# Minibinder contacts with a bacterial HAD-IA family hydrolase

Target, a bacterial HAD-IA family hydrolase: RPPDAGDSCGPDTLAGMHALKADYWLAALSNGNTALMLDVARHAGLPWDMLLCADLFGHYKPDPQVYLGACRLLDLPPQEVMLCAAHNYDLKAARALGLKTAFIARPLEYGPGQSQDLAAEQDWDLIASDLLDLHRQLAASA

Starting design, a 79-residue minibinder: MKPKSKKFEIEGNVYFLLMAGKDKVIVQYIGKGINEVKVIPVKEIIEKGKKAIEKYFPKLESEEEKKELAKTILEFIKE

In silico complex, binder last:
Amino acid sequence: RPPDAGDSCGPDTLAGMHALKADYWLAALSNGNTALMLDVARHAGLPWDMLLCADLFGHYKPDPQVYLGACRLLDLPPQEVMLCAAHNYDLKAARALGLKTAFIARPLEYGPGQSQDLAAEQDWDLIASDLLDLHRQLAASA
Amino acid sequence: MKPKSKKFEIEGNVYFLLMAGKDKVIVQYIGKGINEVKVIPVKEIIEKGKKAIEKYFPKLESEEEKKELAKTILEFIKE
């Protein structure tokens, strides 16, 4: 169940990823370059189980080939994969293809504040304040 | 059911393994400008070992790397 990659790494993000790994695979799904993503993961200690970057697909988000390609490479149907993202456009594209959606309302994001959505624009499957909160919600519904 | 995964390196190349159910291993190879993901049936890797690696990753040239990859995947399956 790949979460969205590219968010800034804080202590709560890393803790949330480790908590989620107890029950889920974590895959990065990024428009970035694989070598760059691997270096970032090494420096920040990000415990990804797989790195799904644009060079694997030949396409960029929000093209359907990215999301469906991720499902194919993980050998899972779309309804068994959850996209975790801080951007509504990303979640809209994934939901249209049958993926589950979690909106993560992160107050700190890399890049300009204009790239950060302030709130969920739809009734996504889950809406969480951070990855620790996401883990708590997933654990409660199990 | 706890998800099963492993990350390791051989000769500077990075590998990720995911166990898909009981019958498939998903293998990602990242190295030397290559990023590939292959789904290998468990039965095939058990029966063929290194030859399965050669089939799914024909761009891997190092015999030592292919042998070590096959060994690591087989150990991962048994864990």
């Amino acid at each position: 169940r790949p979460p969205d990659a590219g968010d800034s790494c804080g202590p709560d993000t890393l803790a949330g990823m480790h908590a989620l790994k107890a029950d889920y695979w974590l895959a990065a799904l990024s428009n970035g370059n694989t070598a760059l993503m691997l270096d970032v993961a090494r420096h920040a200690g990000l415990p990804w189980d797989m790195l799904l970057c644009a060079d694997l697909f030949g396409h960029y988000k929000p093209d359907p080939q990215v999301y469906l390609g991720a499902c194919r490479l993980l050998d899972l149907p779309p309804q068994e994969v959850m996209l975790c993202a801080a951007h509504n456009y990303d979640l809209k594209a994934a939901r249209a293809l049958g993926l589950k959606t979690a909106f993560i309302a992160r107050p700190l994001e890399y890049g300009p504040g204009q790239s950060q959505d302030l709130a969920a624009e739809q009734d996504w499957d889950l809406i969480a304040s951070d990855l620790l909160d996401l883990h708590r919600q997933l654990a409660a519904s199990a | 059911m706890k998800p099963k995964s492993k990350k390791f390196e051989i000769e500077g190349n990075v590998y990720f393994l995911l166990m898909a159910g009981k019958d498939k291993v998903i293998v990602q190879y990242i190295g030397k400008g290559i990023n590939e993901v292959k789904v290998i049936p468990v039965k095939e890797i058990i029966e063929k070992g290194k030859k399965a690696i050669e089939k799914y990753f024909p761009k891997l040239e190092s015999e030592e790397e292919k042998k070590e990859l096959a060994k690591t995947i087989l150990e991962f399956i048994k864990e």

The site combined a short target strand, Met50 and Leu51, with neighboring loops and helices. Target Trp25, Met50, Leu73 and Leu74 formed a hydrophobic patch flanked by Asp49 and Asp75, while Thr34, Leu38, Arg42 and Leu56 extended the surface. The binder met this site mainly with four strands.

All structures and changes in binding described here were computed, not measured. Each trial made replacements in the best binder so far, called the template, and was compared with it.

## The Asp75 edge and the fourth strand

In trial 1, Ala20 to Phe with Lys24 to Asn was predicted to disfavor binding. Phe20, on the second strand, rested against target Trp25, which alanine had only grazed. On the third strand, however, Asn24 made a hydrogen bond to target Asp75 where lysine had made a salt bridge, and binder Pro3 lost contact with target Ala22. The missing charge pair may have outweighed the added aromatic contact.

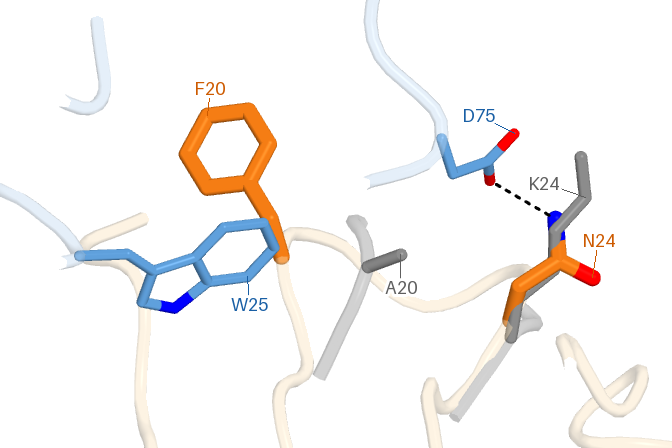
Ala20 to Phe and Lys24 to Asn beside target Trp25 and Asp75, with old side chains in gray, new ones in orange and target residues in blue. Dashes in these pictures mark polar contacts in a single prediction; the text counts only contacts that most of the models share.

For trial 2, Lys4 to Leu with Asn35 to Phe, the predicted outcome was a loss. Leu4 gained a backbone hydrogen bond to target Trp25. On the fourth strand, Phe35 still touched target Thr34 but gave up asparagine's hydrogen bond to it and the contact with target Leu56. Binder Ile30 also left target Leu51, and Pro3 left target Ala22. The ring may have been too bulky for this spot.

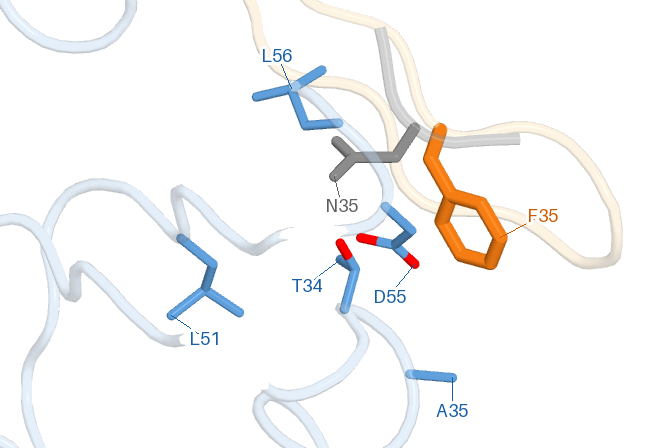
Asn35 to Phe near target Thr34, Leu51, Asp55 and Leu56.

Trial 3, Glu36 to Leu with Val37 to Thr, made for a much worse binder in the prediction. The variant could not be placed reliably on the target. Glu36 had hardly reached target Leu56, but Val37 had nestled among target Met50, Leu56 and Leu73. Threonine resembles valine in shape, so putting its hydroxyl in that nonpolar setting was a plausible cause.

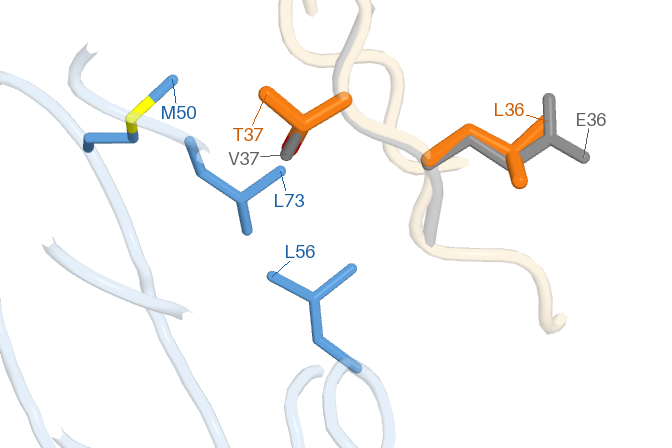
Val37 to Thr and Glu36 to Leu with target Met50, Leu56 and Leu73.

With Ala20 to Ser and Tyr29 to Trp in trial 4, the binder was predicted to hold the target more firmly. Serine's small hydroxyl formed a hydrogen bond to target Asp75, which alanine had scarcely touched. Neither aromatic residue at position 29 made a lasting target contact, so serine was the likelier contributor, though it was not tested alone. Both replacements entered the template.

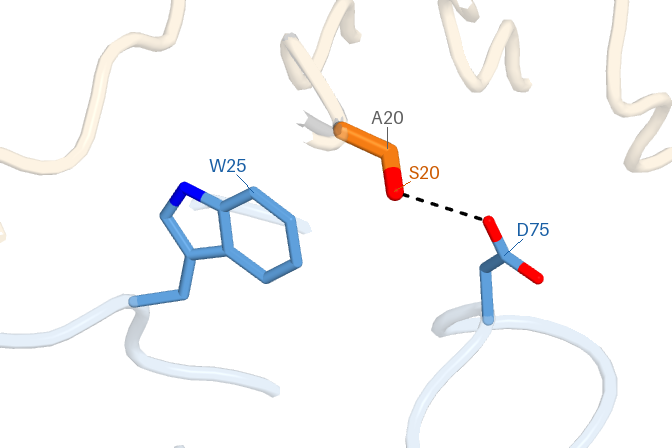
Ala20 to Ser beside target Trp25 and Asp75.

According to the prediction, the trial 5 variant, Lys22 to Glu with Val39 to Phe, bound better than the template. Valine had only brushed target Leu73, whereas the longer Phe39 lay against both Leu73 and Asp75, probably covering more of the patch's edge. Binder position 22, in a loop, had no consistent target contact before or after. Both replacements were carried forward.

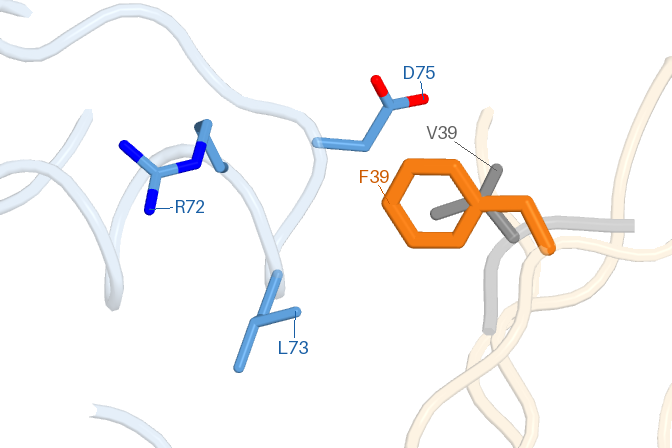
Val39 to Phe beside target Arg72, Leu73 and Asp75.

In trial 6, Met19 to Phe with Phe39 to Tyr was predicted to disfavor binding strongly. Position 19 remained marginal to target Trp25. Tyr39 kept the ring's contacts and added hydrogen bonds to the backbone of target Arg72 and Leu73. Binder Ser20, however, lost its hold on target Asp75 and touched Trp25 instead, while Lys24 settled against Asp75 and Leu18 left target Asp49. The new bonds may have come at the expense of a better arrangement nearby.

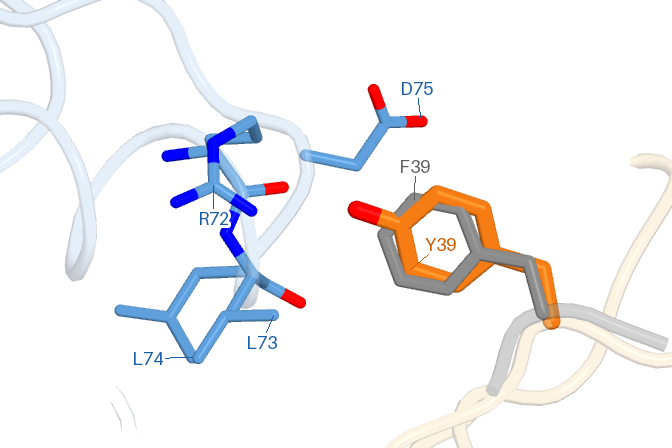
Phe39 to Tyr with target Arg72, Leu73, Leu74 and Asp75.

## The central patch and its polar borders

The predicted outcome of trial 7, Lys2 to Arg with Ile26 to Thr, was a loss. Position 2 gave up only a faint contact with target Ala22. Ile26, on the third strand, had fitted against target Trp25, Met50 and Leu74, while the smaller, polar threonine merely skimmed Met50 and Leu73. Binder Pro3 and Leu18 also shed contacts. A poorer fit to the hydrophobic patch was the likely explanation.

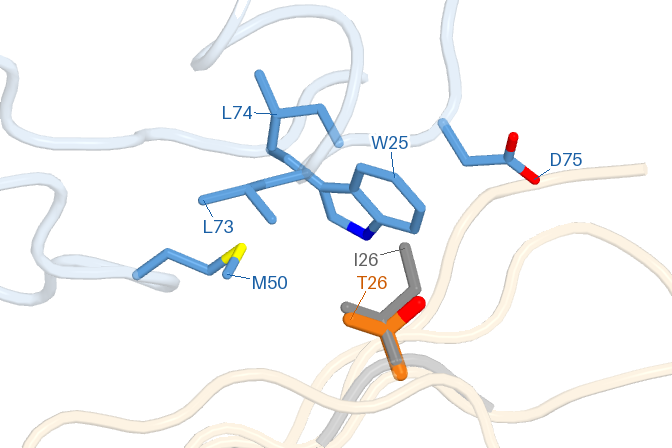
Ile26 to Thr among target Trp25, Met50, Leu73 and Leu74.

Trial 8, Glu9 to Asp with Asn35 to Pro, made for an essentially unchanged binder in the prediction. The shorter acid preserved the salt bridge to target Arg42. Pro35 touched target Thr34 and Asp55, without asparagine's hydrogen bond or its contact with target Leu56. Binder Ile30 and Val37 lost target Leu51 and Met50, respectively. That hydrogen bond therefore seemed dispensable, at least in this pairing. The template was retained.

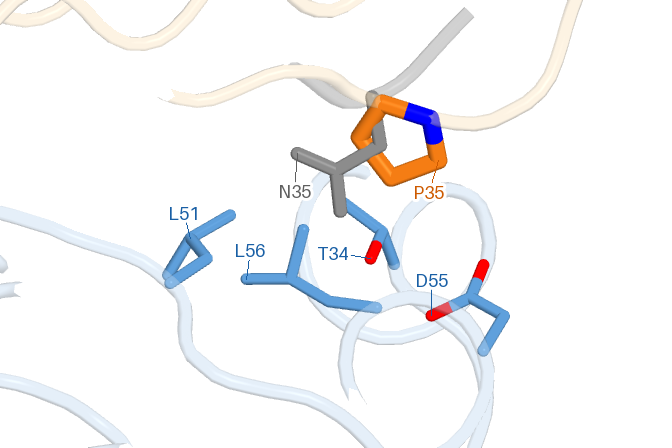
Asn35 to Pro near target Thr34, Leu51, Asp55 and Leu56.

With Lys4 to Arg and Lys24 to Glu in trial 9, the binder was expected to hold the target less firmly. Arg4 kept the backbone hydrogen bond to target Trp25 that Lys4 had by then acquired. Glu24 put a negative charge close to target Asp75 in place of the salt bridge, and binder Ile26 lost target Trp25. As with Asn24, the result suggested that this spot preferred a positive charge.

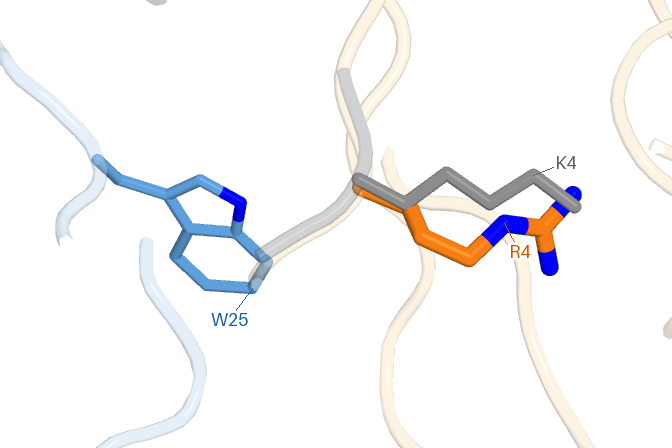
Lys4 to Arg beside target Trp25.

The trial 10 variant, Ser5 to His with Ile30 to Val, was predicted to bind worse than the template. His5, on the first strand, maintained serine's interactions with target Asp49 and also reached Trp25. The shorter Val30 kept target Thr34 but no longer reached Leu51, and binder Leu18 lost target Asp49. Either the reduced hydrophobic reach or crowding by histidine could have been responsible.

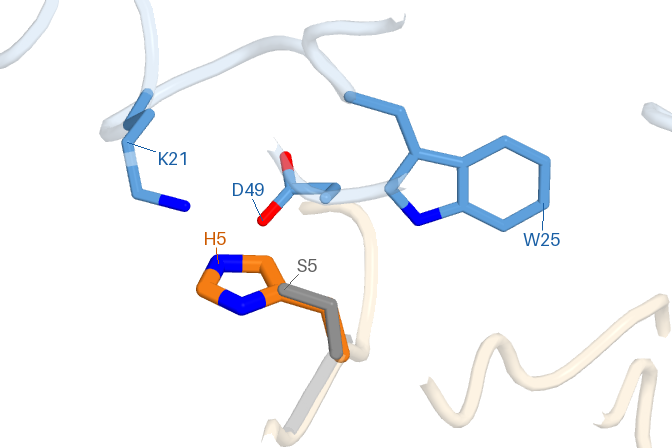
Ser5 to His with target Lys21, Trp25 and Asp49.

In trial 11, Ser5 to Ala with Leu18 to Phe was predicted to disfavor binding strongly. Alanine had no hydroxyl for the hydrogen bond to target Asp49. Phe18, on the second strand, met target Trp25, Asp49 and Met50 just as leucine had, but binder Lys4 and Ile26 both lost Trp25, and Pro3 lost target Asp23. The larger ring may have displaced its neighbors, compounding the missing bond.

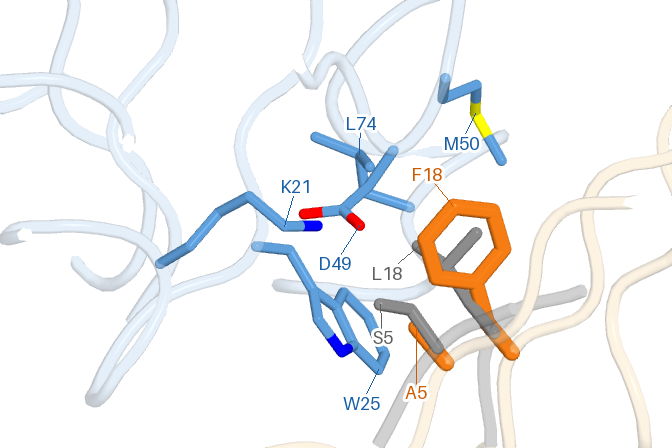
Leu18 to Phe and Ser5 to Ala near target Trp25, Asp49, Met50 and Leu74.

For trial 12, Gln28 to Tyr with Phe39 to Gln, the predicted outcome was a large loss. No dependable binding arrangement emerged. Gln28, on the third strand, had lain against target Met50 and hydrogen-bonded to the backbone of target Leu51, a geometry that tyrosine would struggle to copy. Gln39 also removed the ring that had covered target Leu73. The two effects could not be separated.

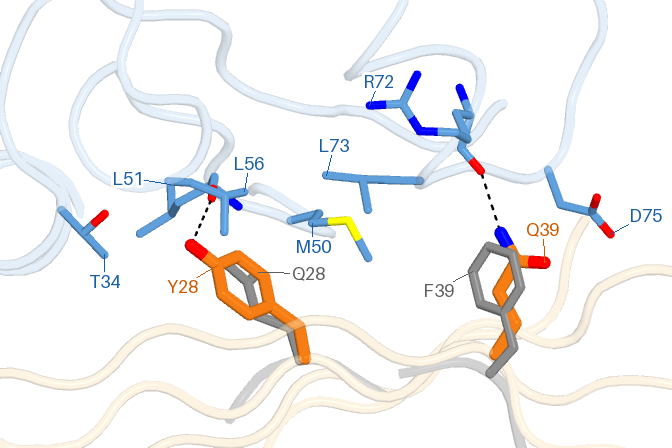
Gln28 to Tyr and Phe39 to Gln with target Met50, Leu51, Leu73 and Asp75.

Trial 13, Val14 to Glu with Ile26 to Leu, made for a far worse binder in the prediction. Its position on the target was uncertain. Glu14 introduced a charge where valine had met the nonpolar target Leu38. Leu26 stayed hydrophobic but branched differently from isoleucine, which may have spoiled the fit against target Trp25, Met50 and Leu74.

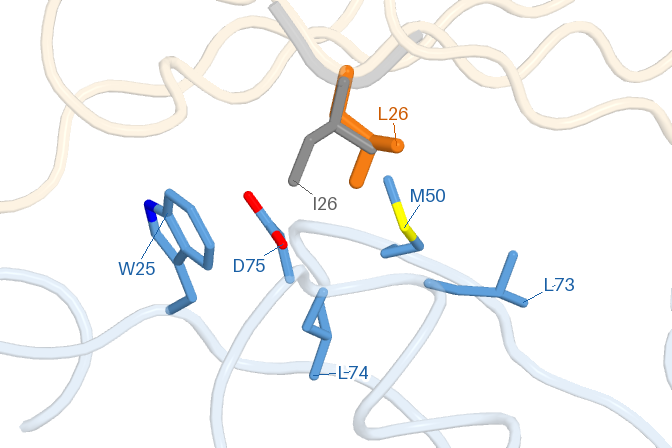
Ile26 to Leu among target Trp25, Met50, Leu73 and Leu74.

## The second strand and the N-terminal loop

With Phe16 to Ala and Asn35 to Phe in trial 14, the binder was modelled as holding the target less firmly. Phe16 had spanned target Asp49, Met50 and Leu51, whereas alanine hardly reached Asp49. Binder Lys7 gained a hydrogen bond to the backbone of target Trp48. Phe35 again touched only target Thr34, and because it had also accompanied a predicted loss in trial 2, the result could not be pinned on position 16.

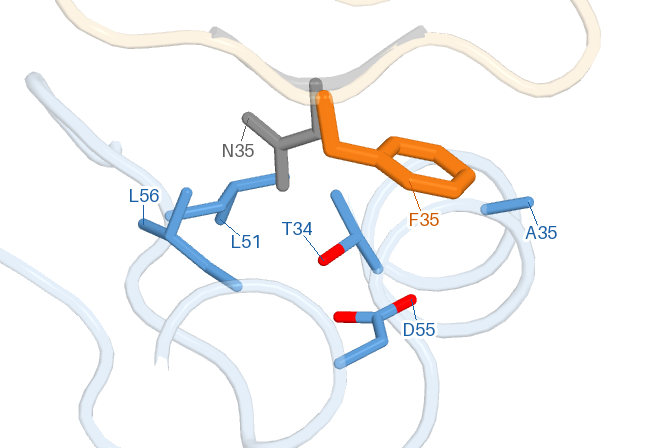
Asn35 to Phe with target Thr34, Ala35, Leu51, Asp55 and Leu56.

According to the prediction, the trial 15 variant, Lys4 to Leu with Leu18 to Glu, bound far worse than the template. It had no trustworthy placement on the target. Leu4 had allowed the backbone bond to target Trp25 in trial 2, so suspicion fell mainly on Glu18. Its carboxylate would have faced the nonpolar target Trp25 and Met50, close to the like charge of Asp49.

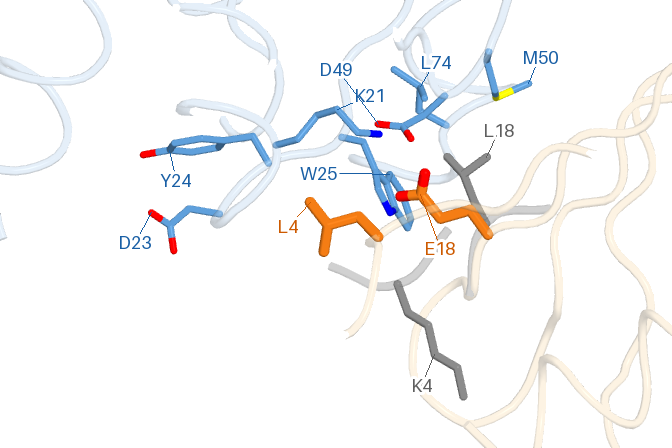
Leu18 to Glu and Lys4 to Leu, with the variant laid onto the earlier design's pose, near target Trp25, Asp49 and Met50.

In trial 16, Phe16 to Asn with Phe76 to Leu was predicted to favor binding. Asn16 touched only target Asp49, while binder Lys7 bonded to the backbone of target Trp48 and Gly12 made a backbone hydrogen bond to target Arg42. Binder Ser5 and Ile30 lost some packing. The Lys7 bond had also appeared with Ala16, suggesting that removing the ring let the first strand settle differently. Position 76, in a binder helix, lay off the interface but may have contributed indirectly. Both replacements joined the template.

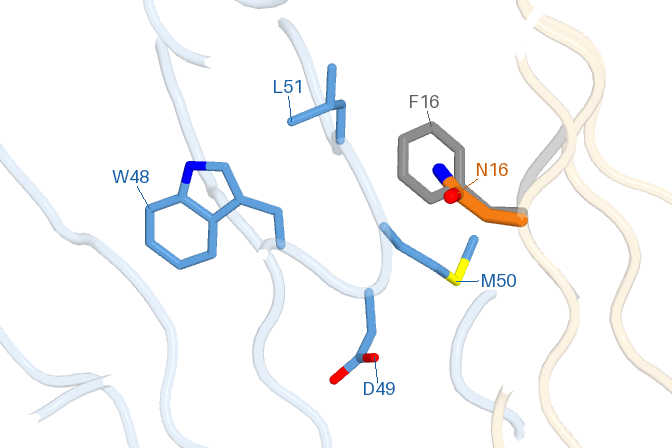
Phe16 to Asn beside target Trp48, Asp49, Met50 and Leu51.

The predicted outcome of trial 17, Leu18 to Val with Ser20 to Ala, was a large loss. Val18 kept target Trp25 and Met50 but fell short of Asp49, and Ala20 gave up the hydrogen bond to target Asp75. Binder Lys4 and Ile26 lost Trp25, as they had with Phe18. Larger and smaller side chains at position 18 thus both seemed to unsettle this patch.

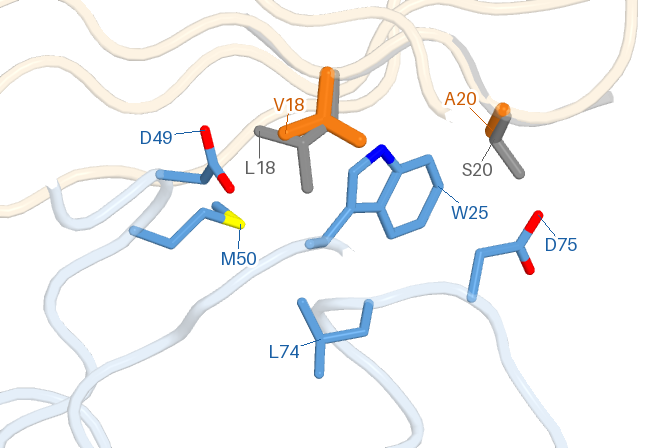
Leu18 to Val and Ser20 to Ala near target Trp25, Asp49, Met50 and Asp75.

Trial 18, Pro3 to Leu with Ile34 to Arg, made for a worse binder in the prediction. In the N-terminal loop, Leu3 retained target Tyr24 and Trp25 but lost Asp23. Binder Arg34 gave up isoleucine's faint contact with target Thr34, although binder Asn35 gained a hydrogen bond to the backbone of target Leu51. These modest shifts did not clearly explain the result, though proline's rigidity may have helped hold the loop.

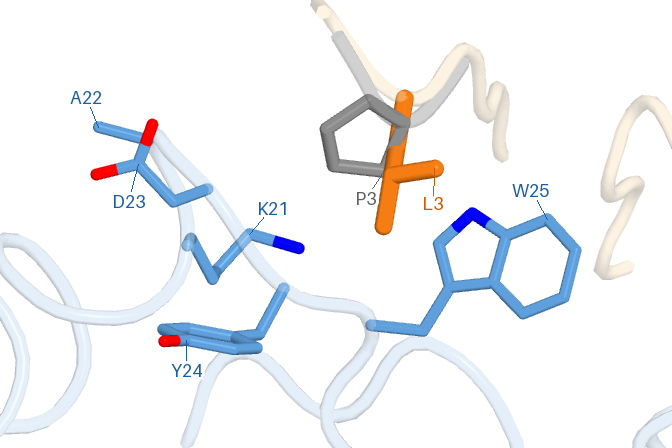
Pro3 to Leu beside target Ala22, Asp23, Tyr24 and Trp25.

## The resulting design

The best design came from trial 16: MKPKSKKFEIEGNVYNLLMSGEDKVIVQWIGKGINEVKFIPVKEIIEKGKKAIEKYFPKLESEEEKKELAKTILELIKE

It carried Phe16 to Asn, Ala20 to Ser, Lys22 to Glu, Tyr29 to Trp, Val39 to Phe and Phe76 to Leu. It was predicted to bind far better than the starting design, with a confidently modelled interface.

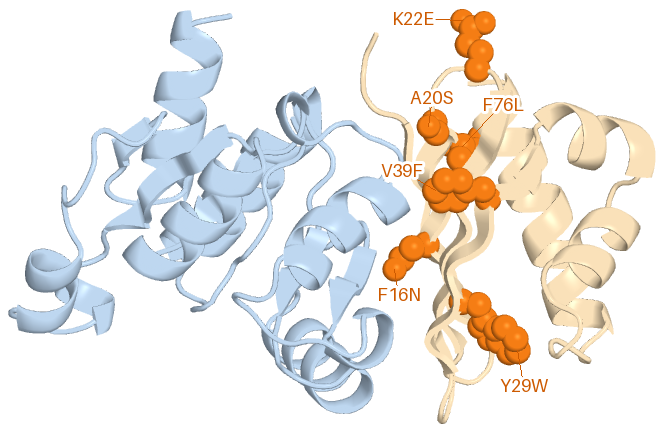
The whole final complex, with the target in pale blue, the binder in pale orange and side chains differing from the start as orange spheres.

## What the target wants from a binder

Because replacements came in pairs, preferences at single positions remained inferences. The predictions favored a closely fitted hydrophobic center, with binder Leu18, Ile26 and Val37 covering target Trp25, Met50, Leu56, Leu73 and Leu74. Binder Val14 against target Leu38, Ile30 against Leu51 and Phe39 against Leu73 extended that surface, and Pro3 rested on target Asp23, Tyr24 and Trp25.

Around the center, they favored complementary polar groups: binder Ser20 and a positive Lys24 for target Asp75, Ser5 for Asp49, either acid at position 9 for Arg42, and Gln28 for the Leu51 backbone. Asparagine was preferred to phenylalanine at binder position 16, with Lys7 reaching the target Trp48 backbone, and position 35 accepted asparagine or proline.

The predictions argued against polar or charged side chains on the hydrophobic patch, a negative charge facing target Asp75, a bulky ring at binder position 35, and changes of shape at positions 18 and 26. They also gave no support to adding hydrogen bonds, as Tyr39 did, at the cost of neighboring contacts.